Interviewer: The target is a putative lipoprotein from Leptonema.

Target sequence: MARILVLAILTLLFTACHDPVEQKCLKICDKVVQCAASDQGAELQTRVRISCMDGCTIHQADILECYNENMECETLGKCMFNAIMSQY

Starting nanobody, numbered sequentially: QVQLVESGGGLVQAGGSLRLSCAASGRTAFISEIGWFRQAPGKEREIVGAIRIGDGSTYYADSVRGRVTISRDYAQNTVYLQMNSLKPEDTAVYYCAALVFFSRDLNLRPSEFYYWGQGTQVTVSS

All structures and outcomes here are computed predictions, which real binding may not follow.

The first mutant pairs F102L with Y115W in CDR3. Phe102 rests on target Ile84, Met85 and Tyr88, while Tyr115 hydrogen-bonds to target Asp39 and the Ala36 backbone and touches Gln40. Would it bind more weakly or strongly than the starting design, our incumbent?

Designer: More weakly, the model predicts. No reliable binding arrangement emerges, so neither mutation can be singled out.

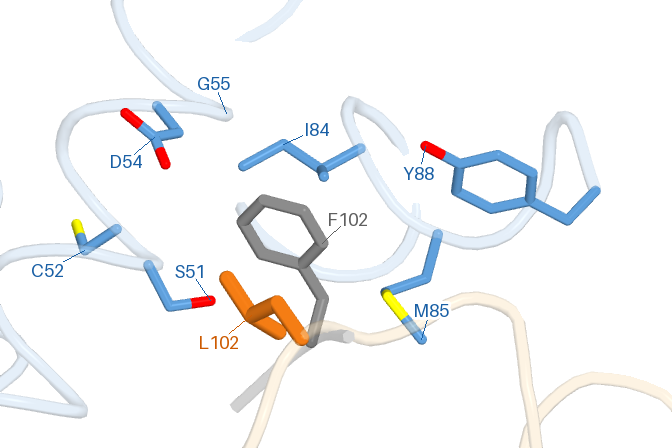
F102L near target Ile84, Met85 and Tyr88, with the old side chain gray, the new one orange and target residues blue. Throughout, dashed lines are the polar contacts of just the one model drawn; the text counts only contacts that most of the models share.

Interviewer: In CDR1, Phe30 nestles against target Val32, Cys35, Ala36, Leu76 and Gly77, and Ser32 grazes Met85. How does F30T with S32L rank against the incumbent?

Designer: The incumbent is predicted to bind far more strongly. The mutant's placement is uncertain. Threonine probably cannot fill that hydrophobic patch, though S32L may contribute.

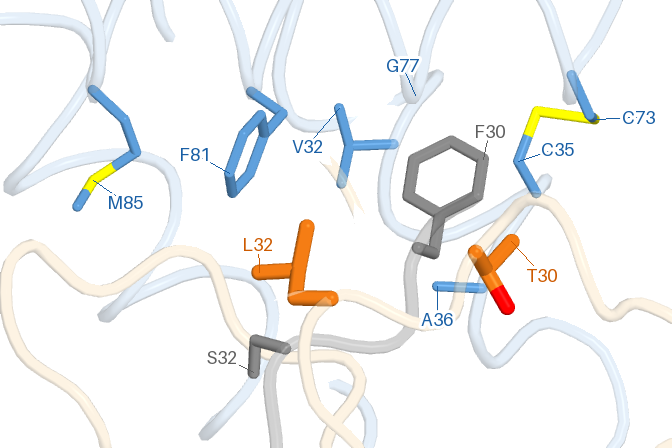
F30T and S32L near target Val32, Cys35, Ala36 and Met85.

Interviewer: Ala29 in CDR1 lies on target Gly77, and Ser111 in CDR3 has no stable contact. Does A29S with S111Q improve affinity?

Designer: No, predicted affinity is about equal. Ser29 keeps Gly77 and hydrogen-bonds to the target's Glu74 backbone, while Gln111 brushes Arg47. The new bond may merely replace one with water.

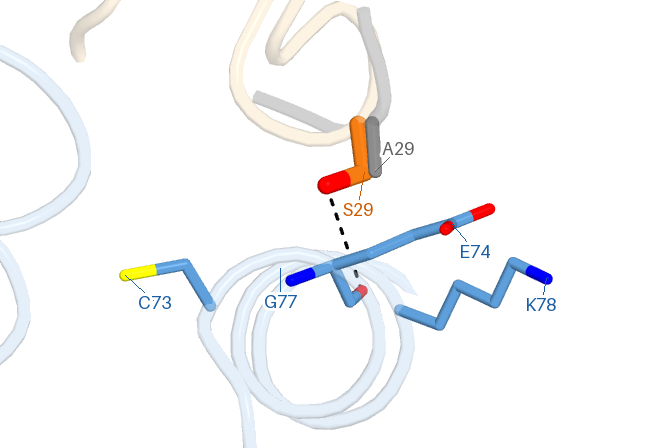
A29S near target Glu74 and Gly77.

Interviewer: In CDR3, Ser103 has no lasting contact, and Tyr114 lies against target Leu44 and Val48. Claim: S103L with Y114N makes a better binder. Do you agree?

Designer: Agreed, it is predicted to bind better and becomes the incumbent. Leu103 takes over target Ile84 and Tyr88 from the binder's Phe102, and its Arg104 also leaves Tyr88. Asn114 retains only Leu44. Burying leucine is a plausible reason, but the mutations aren't separated.

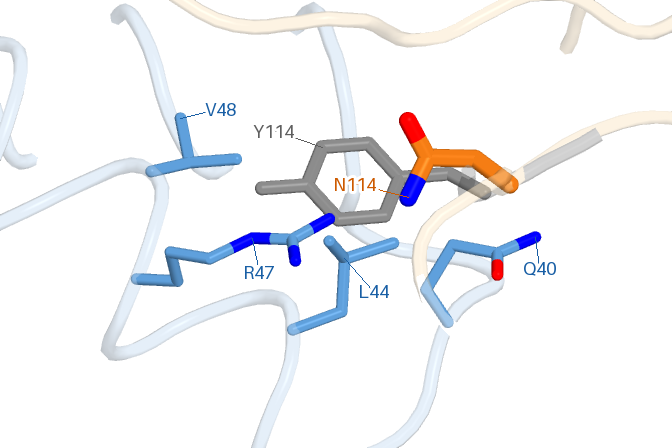
Y114N near target Leu44 and Val48.

Interviewer: Leu99 in CDR3 makes no consistent target contact. Following L99Q, how does binding compare?

Designer: It is comparable in the model, so the incumbent stays. Gln99 doesn't engage the target either, which probably explains why polarity is tolerated.

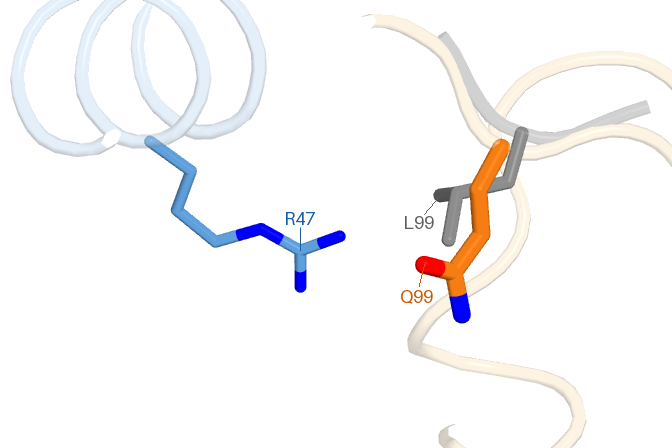
L99Q near target Arg47.

Interviewer: Y115L replaces the CDR3 tyrosine bonded to target Ala36 and Asp39. If I drop it, do I miss a better binder?

Designer: No, predicted binding declines. Leu115 has no hydroxyl and loses its hold. The nanobody shifts, gaining contacts elsewhere but loosening those of Arg27, Ala29 and Ile53 with target Cys73, Gly77 and Phe81. The tyrosine seems to anchor its orientation.

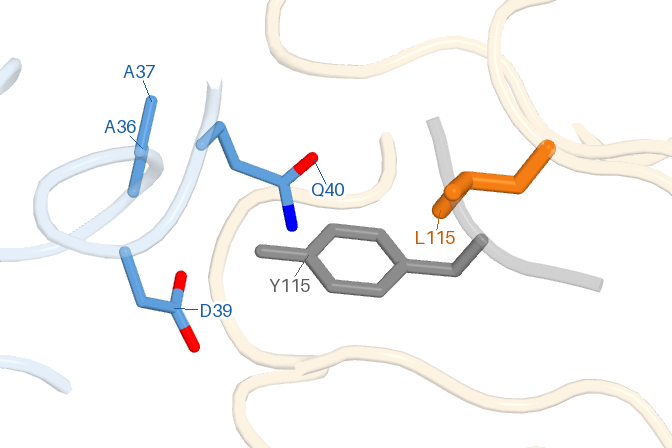
Y115L near target Ala36, Asp39 and Gln40.

Interviewer: In the incumbent's CDR3, Phe101 rests on target Ser51, which Phe102 only skims. Would F101K with F102Y bind more weakly or strongly?

Designer: More weakly, by prediction. Lys101 hardly engages, while Tyr102 reaches target Val32, Ser51, Cys52, Met80 and Ile84. The binder's Leu103 loses Tyr88, and its Asn114 loses Leu44. A charge beside this largely nonpolar surface may be costly.

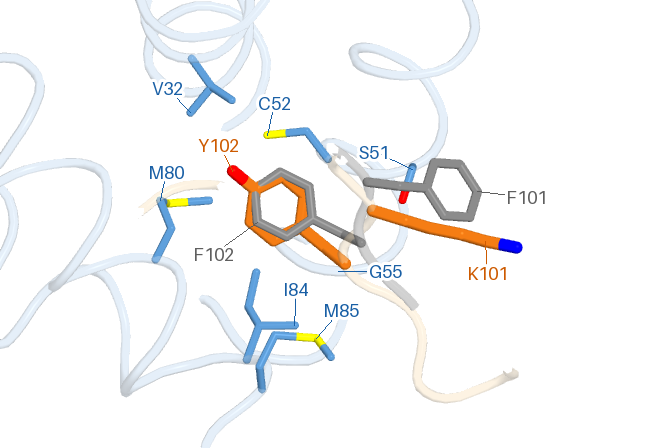
F101K and F102Y near target Val32, Ser51, Cys52 and Met80.

Interviewer: Y115R puts arginine in place of the tyrosine that meets target Ala36, Asp39 and Gln40. Which ranks higher, mutant or incumbent?

Designer: The incumbent binds more strongly in the model. Arg115 forms a salt bridge with Asp39 and touches Gln40, but the Ala36 bond disappears. The charge pair apparently cannot replace tyrosine's fit and backbone bond.

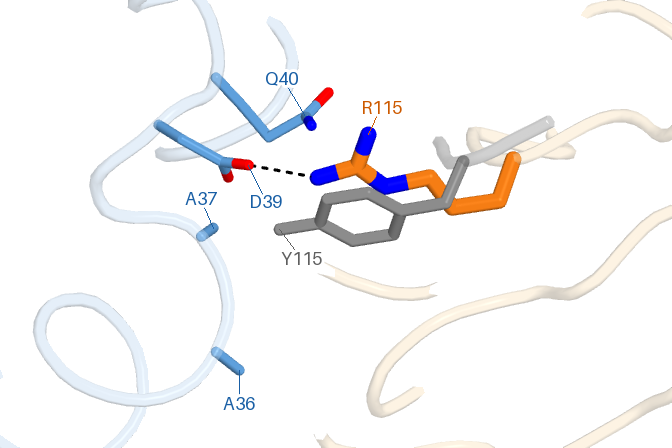
Y115R near target Ala36, Asp39 and Gln40.

Interviewer: Does F101Y with Y115I improve affinity? Phe101 touches target Ser51, and Tyr115 bonds to Ala36 and Asp39.

Designer: No, predicted affinity is far poorer. Tyr101 meets target Val32, Val48, Ser51 and Cys52, but Ile115 disengages and Leu103 loses target Tyr88. Removing the Tyr115 bonds probably hurts again, and a hydroxyl at 101 could add to the cost.

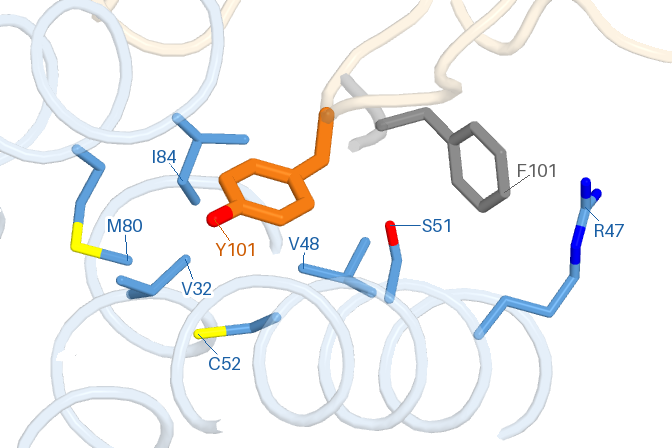
F101Y near target Val32, Val48, Ser51 and Cys52.

Interviewer: Gly26 in CDR1 has no stable contact, and Phe101 lies on target Ser51. Claim: G26P with F101W is the better binder. Agree or disagree?

Designer: Disagree; it is predicted to bind far worse, with no dependable placement. Proline might distort CDR1, or tryptophan might crowd the interface, but I can't tell which.

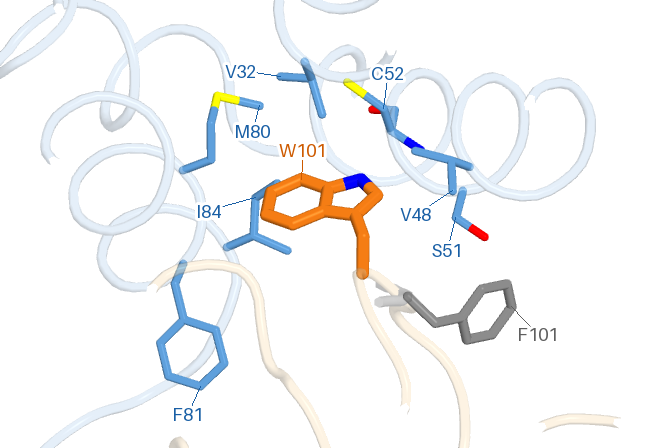
F101W near target Val32, Ser51 and Met80.

Interviewer: Ser32 in CDR1 grazes target Met85, and Leu103 in CDR3 covers Ile84 and Tyr88. How does binding compare after S32N with L103V?

Designer: It is computed to be worse. Neither new residue keeps a contact. Valine, like the original serine, seems too short to reach that patch, although S32N may share responsibility.

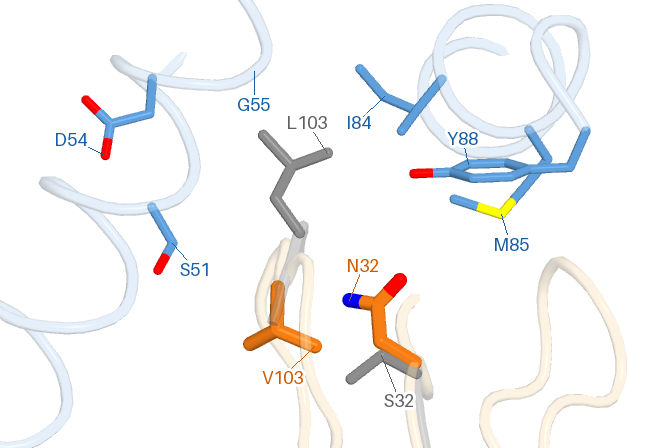
S32N and L103V near target Ile84, Met85 and Tyr88.

Interviewer: L99W enlarges a CDR3 residue that stays clear of the target. Would dropping it mean missing a better binder?

Designer: No, expected binding falls. Trp99 reaches target Arg47 and Val48, and Phe102 regains Ile84, but Leu103 loses Tyr88. The bulk may push the loop into a poorer arrangement.

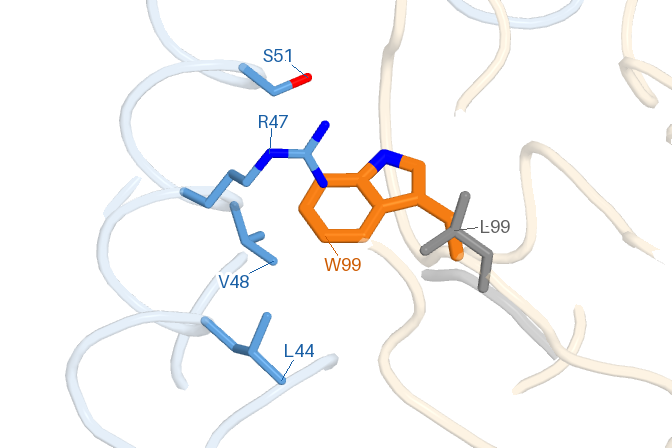
L99W near target Arg47 and Val48.

Interviewer: Asp55 in CDR2 sits against target Tyr88. Would D55S bind more weakly or strongly?

Designer: Far more strongly, the model predicts, making it the incumbent. Ser55 hydrogen-bonds to the Tyr88 backbone. A small neutral donor probably suits those oxygens better than a negative charge, especially as Tyr88 ends the modelled chain.

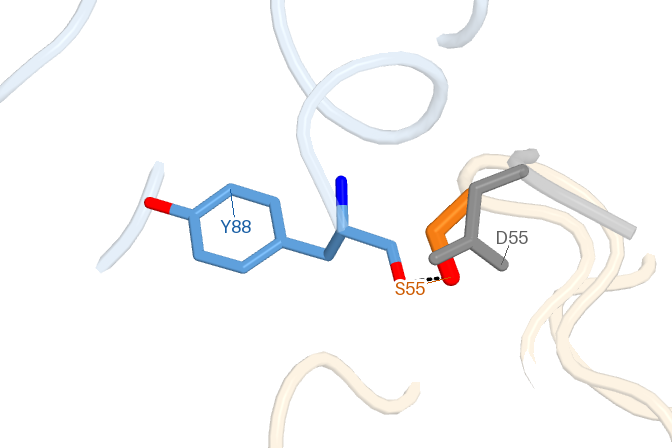
D55S beside target Tyr88.

Interviewer: Arg27 in CDR1 bonds to the target's Cys35 backbone and touches Cys73, while Arg52 in CDR2 leans on Tyr88. How does R27F with R52Y rank?

Designer: The incumbent is far stronger by prediction. Tyr52 still meets Tyr88, but Phe27 keeps only Cys73. Its ring cannot donate the bond to Cys35, which may explain part of the loss.

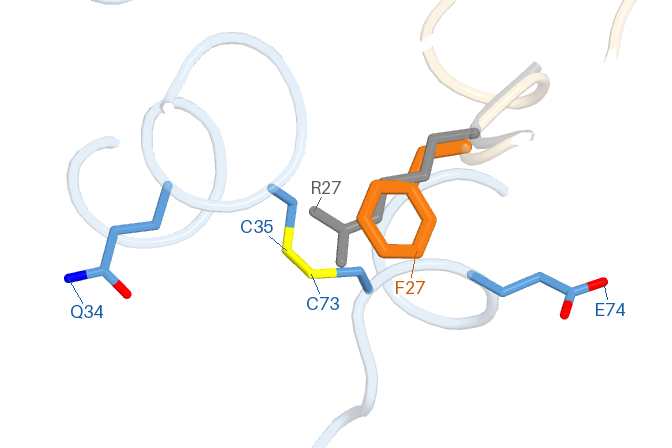
R27F near target Cys35 and Cys73.

Interviewer: Does R52Y alone, changing just the arginine on target Tyr88, improve affinity?

Designer: No, predicted affinity is poorer, though less so than with the pair, suggesting R27F has its own cost. Tyr52 touches Tyr88, and the binder's Ser55 even gains a backbone bond there. Contacts don't explain the decline; perhaps the positive charge matters.

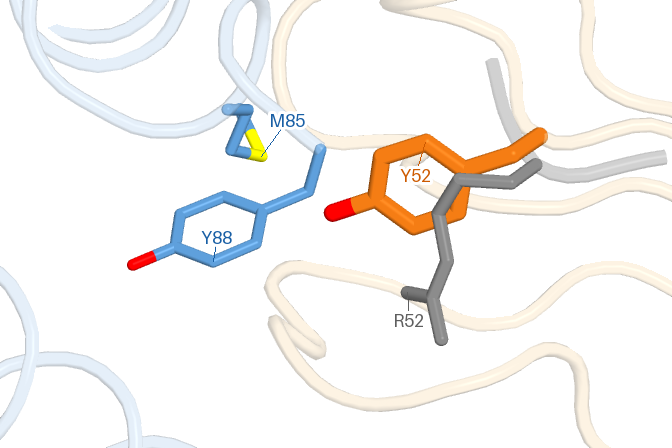
R52Y near target Met85 and Tyr88.

Interviewer: Phe102 in CDR3 only skims target Ser51. Claim: F102I makes a better binder. Do you agree?

Designer: Yes, it binds better in the model and becomes the incumbent. Ile102 settles against target Arg47 and Val48. The binder's Val100 gains Ala36, and its Asn107 hydrogen-bonds to Arg47 as Glu112 gives up its salt bridge there. The compact, branched side chain seems to seat this loop better.

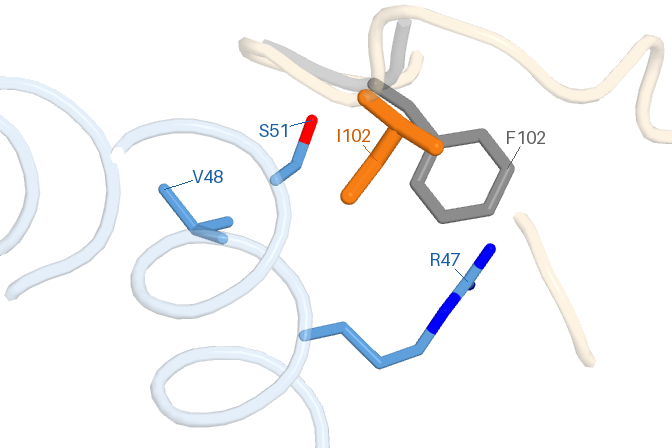
F102I near target Arg47, Val48 and Ser51.

Interviewer: Gly54 in CDR2 lightly touches target Phe81, Met85, Ser86 and Tyr88, and Asn114 in CDR3 rests on Leu44. After G54E with N114G, how does binding compare?

Designer: It is predicted to be worse. Glu54 presses on Phe81 and Met85, and Gly114 bonds through its backbone to target Gln40. However, the binder's Arg52 and Ser55 lose their Tyr88 bonds, and Ile53 loses Phe81. Glutamate may displace CDR2, though N114G could also matter.

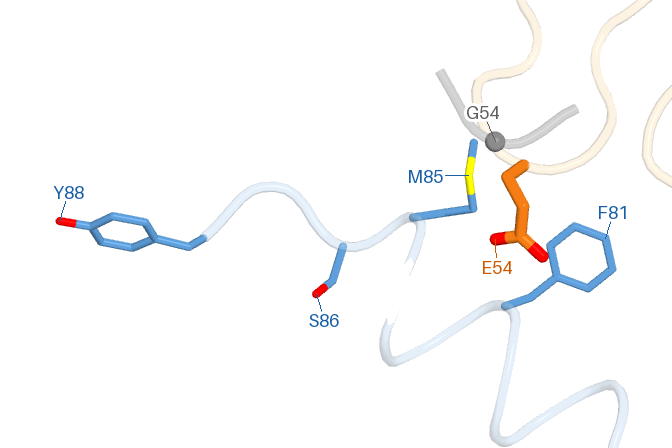
G54E near target Phe81, Met85, Ser86 and Tyr88.

Interviewer: Ile31 in CDR1 brushes target Met85, and Val100 in CDR3 touches Ala36. If I drop I31P with V100I, do I miss a better binder?

Designer: No, predicted binding falls sharply. Ile100 keeps Ala36, but Pro31 makes no lasting contact, and the binder's Arg27 loses both Cys35 and Cys73. Proline plausibly reshapes CDR1, although its effect isn't isolated.

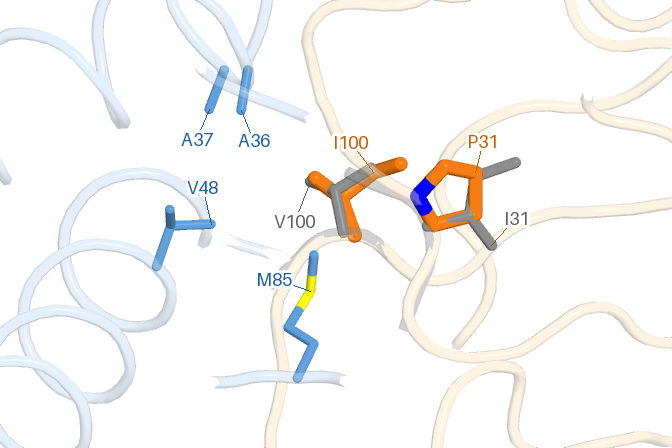
I31P and V100I near target Ala36 and Met85.

Interviewer: Which design comes out best overall?

Designer: The one carrying D55S, F102I, S103L and Y114N. Its interface is confidently modelled, and it is predicted to bind far better than the start.

Final sequence: QVQLVESGGGLVQAGGSLRLSCAASGRTAFISEIGWFRQAPGKEREIVGAIRIGSGSTYYADSVRGRVTISRDYAQNTVYLQMNSLKPEDTAVYYCAALVFILRDLNLRPSEFNYWGQGTQVTVSS

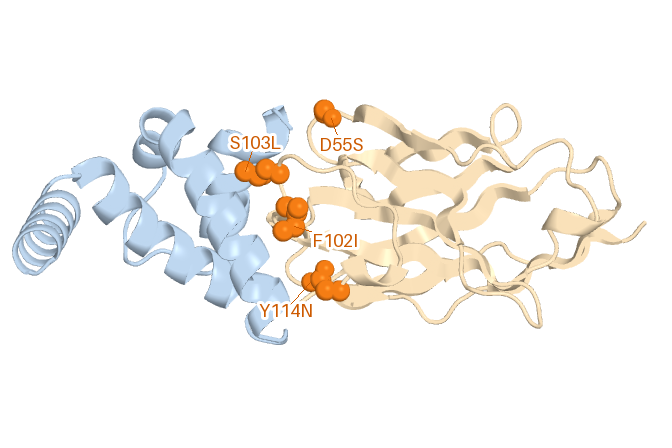
The final complex, with the target pale blue, the binder pale orange and side chains differing from the start as orange spheres.

Interviewer: What does this target want from a binder?

Designer: The predictions favor hydrophobic side chains on its helices. The binder's Phe30 covers target Val32, Ala36 and Leu76, and Phe101 meets Val32, Cys52, Met80 and Met85. Compact isoleucine suits 102, against Arg47 and Val48, while leucine at 103 reaches Ile84, Met85 and Tyr88.

Around that core, they favor hydrogen bonds to the target's backbone: Arg27 to Cys35, Arg52 and the small, neutral Ser55 to Tyr88, and Tyr115 to Ala36 as well as to Asp39. The binder's Arg104 adds a salt bridge with target Asp54.

They disfavor replacing Tyr115, aspartate at 55, tyrosine at 52 and tryptophan at 99. With less certainty, since these mutations come in pairs, they also argue against prolines in CDR1, smaller residues at 30 or 103, glutamate at 54 and replacing Arg27 or Phe101.